# Fitting a nanobody to a 4Fe-4S Wbl-type protein

The site on this 4Fe-4S Wbl-type domain-containing protein from Desulfobacterales posed a problem of mixed chemistry. Its helices and loops set greasy side chains beside arginines and lysine, so a nanobody had to cover hydrophobic surface without stranding charges. All structures and binding effects here are computed predictions, not experimental results.

Target sequence: MTDRKGARPFCFGKLECVFPMGSQGFRETPESCFPCIFRVECLRSAMDQVEGLTVREETVDRAYSCGVIGFWARWSKKKSLRQEMEKRHREKKSKS

Starting nanobody: EVQLVESGGGLVQAGGSLRLSCVASGITDDYYLEAWYRQPPGNERDWVATILDDLTAYADSVKGRFTVSRDNAKNTLYLQMNSLEPEDTATYYCWDYLYGIWGQGTLVTVSS

The predicted pose of the binder on its target:
Amino acid sequence: MTDRKGARPFCFGKLECVFPMGSQGFRETPESCFPCIFRVECLRSAMDQVEGLTVREETVDRAYSCGVIGFWARWSKKKSLRQEMEKRHREKKSKS
Amino acid sequence: EVQLVESGGGLVQAGGSLRLSCVASGITDDYYLEAWYRQPPGNERDWVATILDDLTAYADSVKGRFTVSRDNAKNTLYLQMNSLEPEDTATYYCWDYLYGIWGQGTLVTVSS
């Protein structure tokens, strides 16, 4: 887990470590993360990266499969998210 | 300090409806990522539904019966529960992922 004040664990900010897919088909906070002193900053870091847009896309798909939104709303939301992902990938490459 | 307070639980007959509320204070984020969980007697907490801004997701056991929503002006998360079944009996908790906090819970009992 954490090994020292100020030191971040190896799992910090990694979406698949701190917000993995749960058994019911949506992402959940693992039980091991609840006592972690970095859990809030860690999840915020993961969600603020391009991988966080993937979570939003998954949520759109889940809303569609649950009948909350229709085909066209799903398509529109996913298009917007994919455009944002491509924008972030271009910006990341140009700054590296 | 951010706090979550659940309310609206009670005793209801199978087939009935309840609406739960979760009032948040001190939240100032640009977007909201919150969930309802429930803990049946003698069991661990199970995920029920998540809201990410205007997007929602539901556990298979509740889809079509439960609706999660948020009134951002009131900082209040809602769970509308319809067609309740005895298996829905649990203490219901709201959870805010971005602040990492739980509410204290509200008990829902569904009698057959």

Numbering is sequential along each chain, rather than by an antibody scheme. All edits were in the binder, and each candidate was built on and compared with the parent, the best design up to that point.

## CDR2 and CDR3 at the target's phenylalanines

T56I/A57D/Y97F ranked lower than the starting design. In that parent, binder T56 only grazed the target, A57 lay against target F26 and R62, and Y97 covered target F19 and L43. The candidate had no reliable pose, so the cause was unclear.

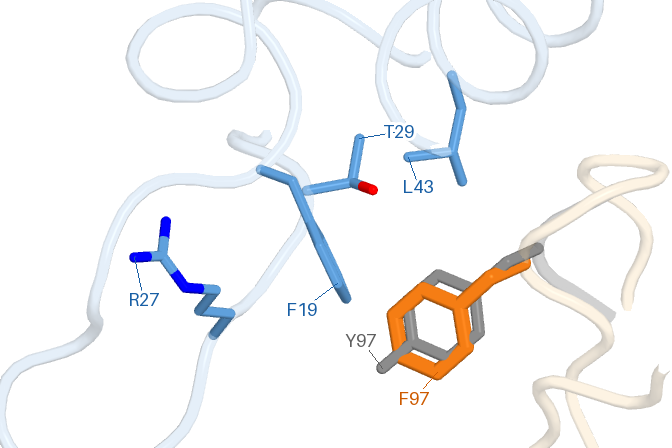
Y97F near target F19, T29 and L43, with the old side chain gray, the new one orange and target residues blue. Dashes in these pictures mark polar contacts in a single prediction; the text counts only contacts that most of the models share.

A57W/Y97H was a predicted loss, also without a dependable pose. Tryptophan may have crowded the alanine's place beside target F26, but the polar histidine at binder 97 could also have contributed.

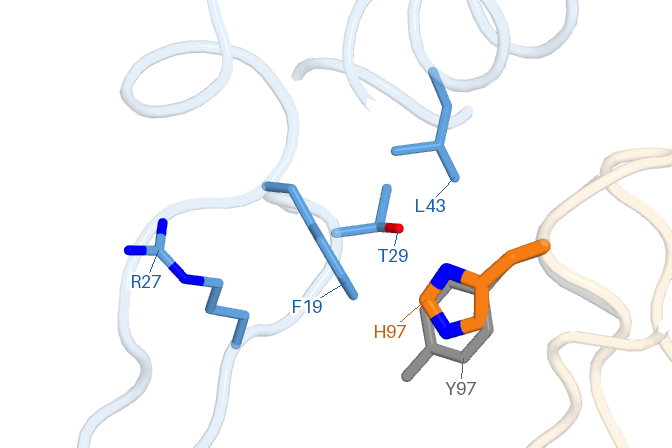
Y97H, laid onto the earlier design's pose, near target F19, T29 and L43.

A57L/Y58D gave a poorer predicted binder whose placement was uncertain. Besides enlarging binder 57, it removed the ring of Y58, which had rested on target C66 and V68 while its backbone hydrogen-bonded to target R62. Aspartate plausibly made a poor cover for that nonpolar patch.

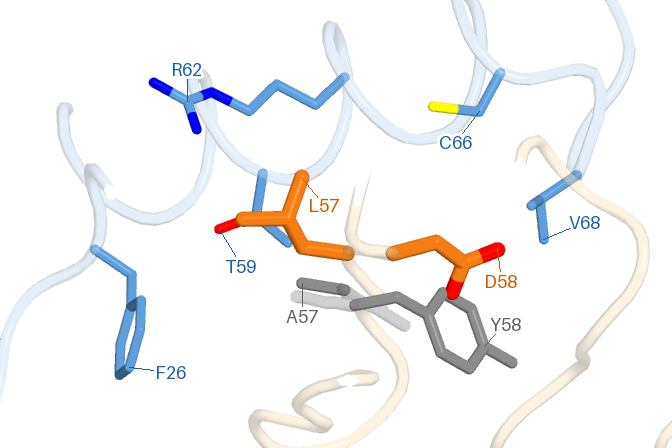
A57L/Y58D with target F26, R62, C66 and V68.

Y97Q/G100L was a predicted gain and became the parent. Binder Q97 kept contact with target F19 and gave up L43 but hydrogen-bonded to T29. In CDR3, G100 had offered a backbone hydrogen bond to target R39, whereas leucine packed against target T29, F34 and R39. Filling that space may have outweighed the loss of binder T50 and A57 contacts with target F26, though neither edit was tested alone.

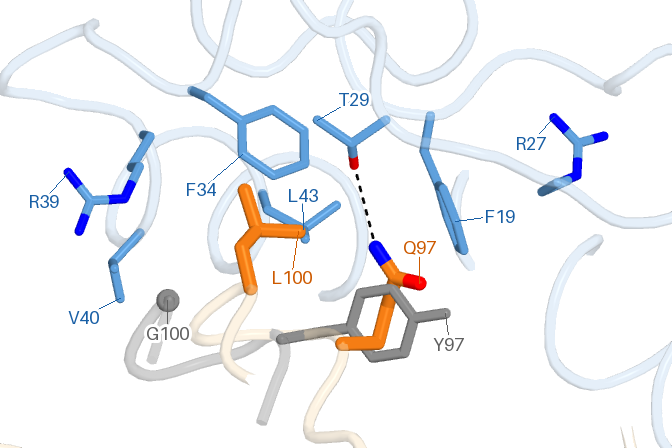
Y97Q/G100L among target F19, T29, F34, R39 and L43.

## CDR1 and the helix carrying target R44

Y31W/Y99D ranked about level with the parent, which was retained. Binder 31 in CDR1 lost its contact with target M47. In CDR3, Y99 had touched target V40 and hydrogen-bonded to R44, and aspartate replaced both interactions with a salt bridge to R44. The effects may have cancelled.

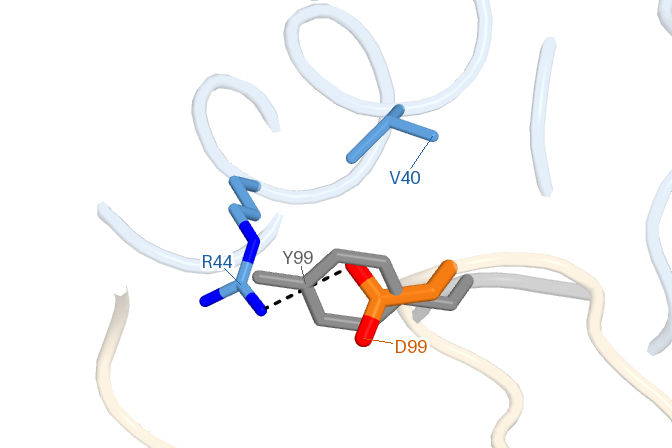
Y99D beside target V40 and R44.

L33K/D54E/T56V was predicted to destabilize the complex greatly, and no trustworthy pose emerged. Binder L33 had packed against target F19, D54 had paired with target K77, and T56 had been peripheral. Glutamate preserved the charge, so lysine in a hydrophobic contact was the likelier, though unproven, culprit.

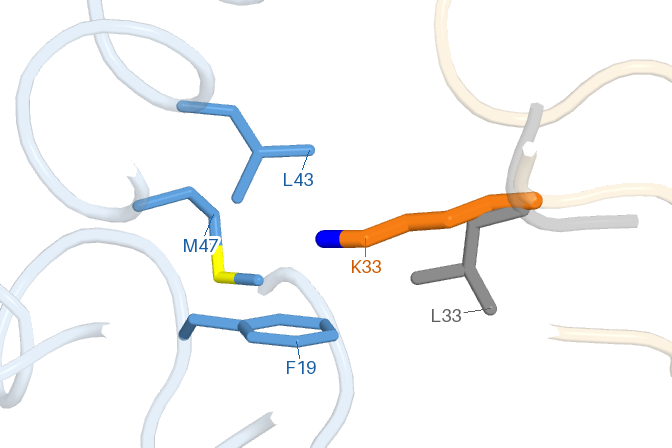
L33K near target F19, L43 and M47.

## The hydrophobic contacts of CDR2 and CDR3

L52A/L100I ranked lower and could not be placed with confidence. Alanine shortened a CDR2 side chain that had lain along target R56 and T59. Isoleucine branches closer to the backbone than leucine, which may have fitted poorly between target T29, F34 and R39.

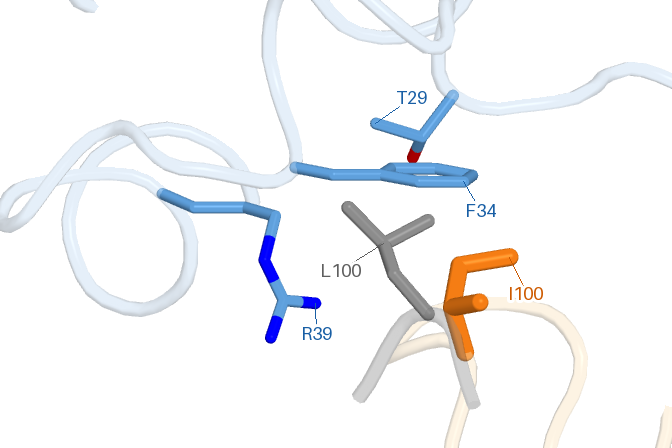
L100I with target T29, F34 and R39.

Y58M/Q97F/L100M produced a large predicted gain and was carried forward. Binder 58 shifted from target V68 to C66 and recovered its backbone hydrogen bond to R62. F97 traded the hydrogen bond to target T29 for packing across F19, E28 and L43, while the flexible M100 kept leucine's partners and reached target C33. Binder T50 and A57 returned to target F26, and D60 formed a salt bridge with target R62. F97 had also appeared in the first candidate, so its value apparently depended on the accompanying edits.

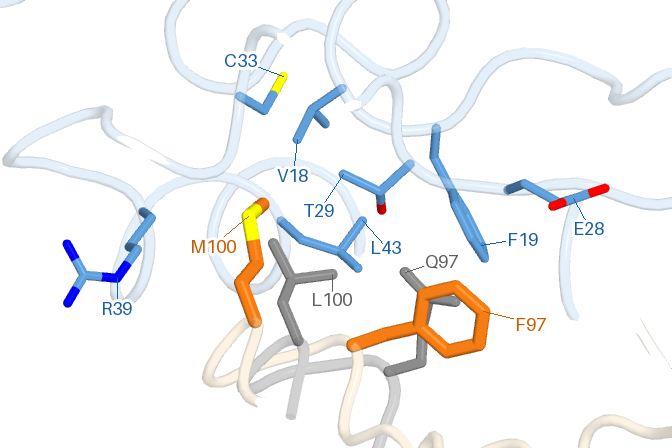
Q97F/L100M among target F19, E28, T29, C33, R39 and L43.

Y31L/L55F was a much poorer predicted binder. Binder 31 went from glancing contacts to no persistent ones. In CDR2, F55 kept target V60 and K77 but exchanged T59 for L81. The ring may have displaced its neighbor, since binder D54 lost its salt bridge to target K77. Binder F97 also left target L43.

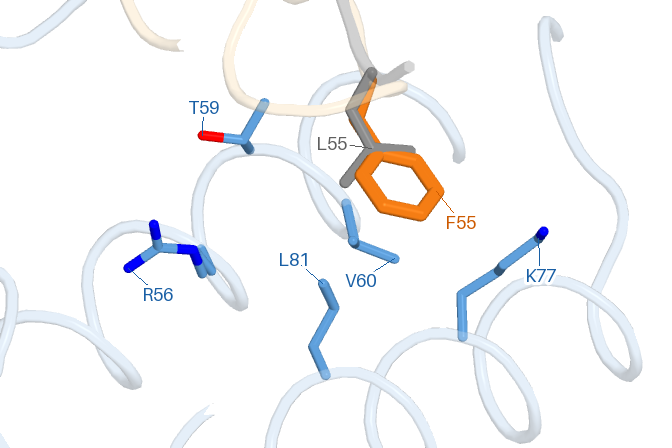
L55F with target T59, V60, K77 and L81.

## The rim and its neighboring contacts

Y31V/T56K ranked far lower. Both positions only brushed the target before and after, so their contacts explained little, although binder F97 again came away from target L43.

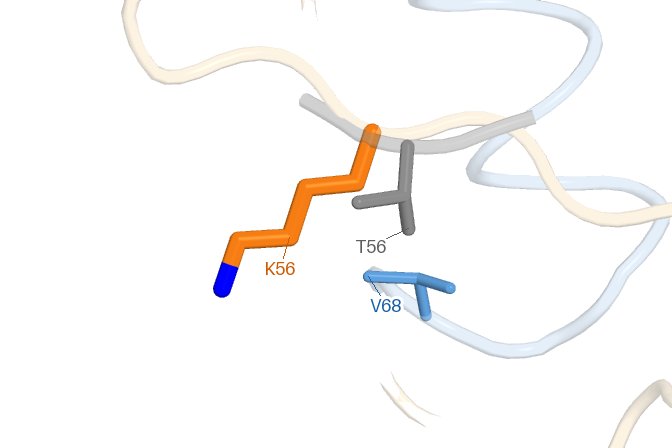
T56K near target V68.

D29W/T56Y/M100Y brought a large predicted loss. Binder 29 exchanged its salt bridge with target R44 for packing alone, and Y56 settled against target V68. Y100 reached target V40 and hydrogen-bonded to the R39 backbone but lost C33 and F34. With binder F97 also off target L43, the aromatics seemed to cost more than they added.

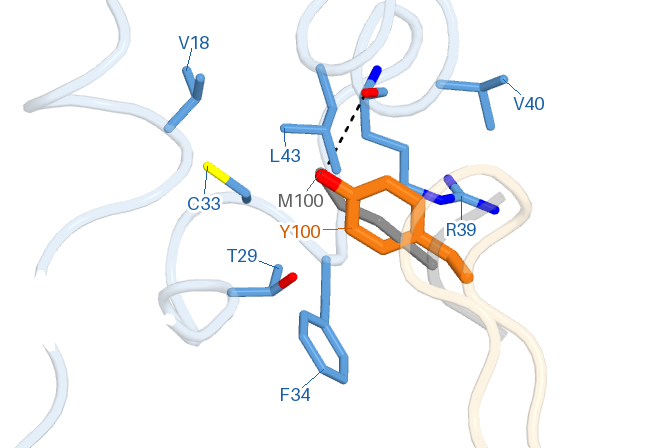
M100Y among target T29, C33, F34, R39 and V40.

T50I/Y99R was predicted to destabilize the complex severely. Binder 50 in CDR2 still touched target F26, but A57 no longer did, and F97 lost target L43. Where Y99 had packed on target V40, arginine put a positive charge near target R44, making repulsion a reasonable suspect.

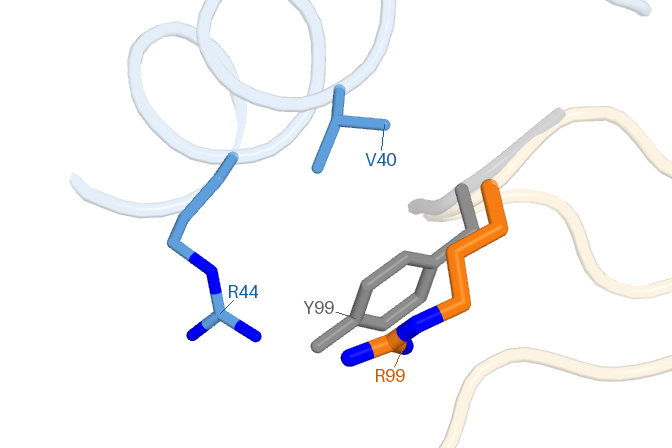
Y99R beside target V40 and R44.

## Around target F34, L43 and R44

L33G/L98P ranked far below the parent. Glycine abandoned leucine's contacts with target F19 and M47, and binder L52 slipped off target R56. P98 in CDR3 kept target L43 and R44 and added V40, but this apparently could not offset the lost packing or proline's constraint on the loop.

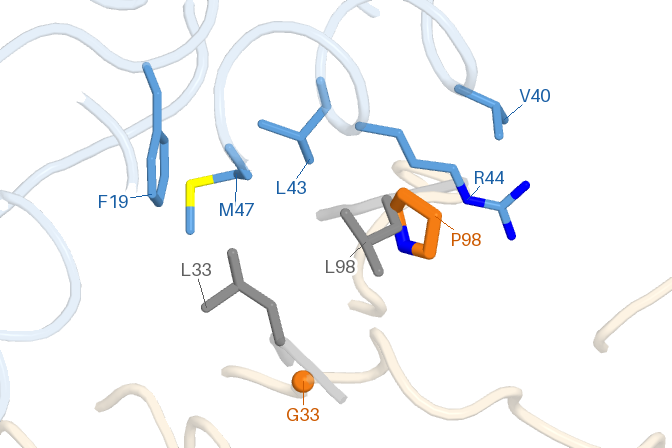
L98P/L33G with target F19, V40, L43, R44 and M47.

W95L/Y99N was a better predicted binder and took over as parent. The smaller L95 still packed against target F34. N99 traded contact with target V40 for a hydrogen bond to R44, which the backbone of binder L98 now also engaged. Smaller side chains may have let CDR3 settle against this helix, though the pair's contributions could not be separated.

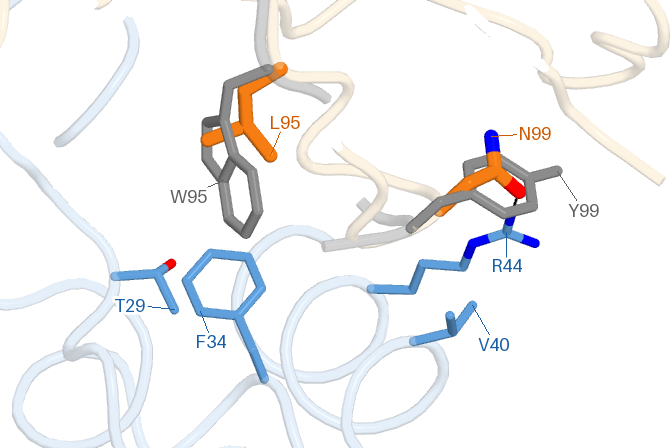
Y99N/W95L near target F34, V40 and R44.

## CDR2 and the surface near target F26

L55H/T56Y/A57L came out as a large predicted loss, with the binder in a different pose. Binder 55 moved from target T59, V60 and K77 to V68 and I69, and binder 57 left target F26 and R62 for A63 and V68. Y56 remained marginal. The original arrangement probably could not accommodate this bulkier stretch.

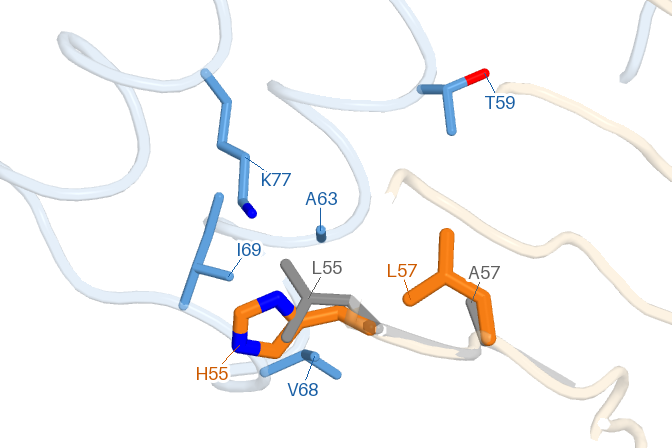
L55H/A57L, with the old binder laid onto the new pose, near target T59, A63, V68, I69 and K77.

T50I/M100L ranked much lower. Binder 50 lost target F26, while L100 picked up target C33 but lacked methionine's reach to V40 and L43. The binder's framework also loosened, with Y37 losing target E28 and W47 losing target Q24 and E28. Leucine at 100 had featured in a predicted gain and T50I only in losses, which cast suspicion on T50I without isolating it.

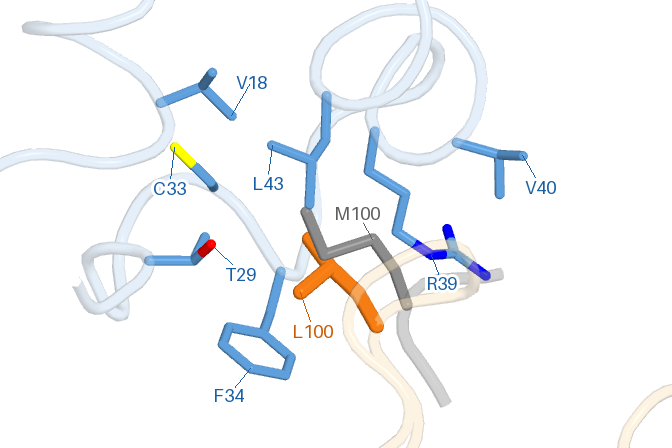
M100L among target T29, C33, F34, V40 and L43.

## What this target wants from a binder

The best design carried Y58M/W95L/Y97F/Y99N/G100M. It ranked far higher than the start and had a confidently predicted interface.

Final nanobody: EVQLVESGGGLVQAGGSLRLSCVASGITDDYYLEAWYRQPPGNERDWVATILDDLTAMADSVKGRFTVSRDNAKNTLYLQMNSLEPEDTATYYCLDFLNMIWGQGTLVTVSS

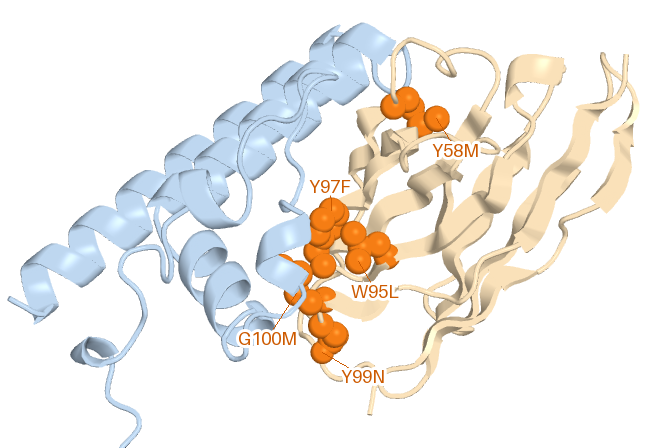
The whole final complex, with the target pale blue, the binder pale orange and side chains that differ from the start as orange spheres.

Because edits came in groups, these preferences are inferences. The predictions favored hydrophobic cover for the target's F19, F34 and L43 patch, supplied by binder L33, L95, F97, framework W102 and a long, flexible M100. On the CDR2 side, they favored compact T50 and A57 against target F26, leucines at binder 52 and 55 along target T59, and M58 by target C66. Framework W47 and Y37 supported this face at target E28.

The target's positive charges were paired with binder aspartates: D29 with R44, D53 with R56, D54 with K77 and D60 with R62. At binder 99, the predictions favored a small hydrogen-bonding partner for target R44, with asparagine part of a gain and aspartate part of a tie.

They disfavored candidates with a positive charge at binder 99, lysine or glycine at 33, isoleucine at 50, rings at 55 or anything larger than alanine at 57. Every candidate that altered binder T56 also ranked lower, so even a position with little target contact could not be assumed free to change.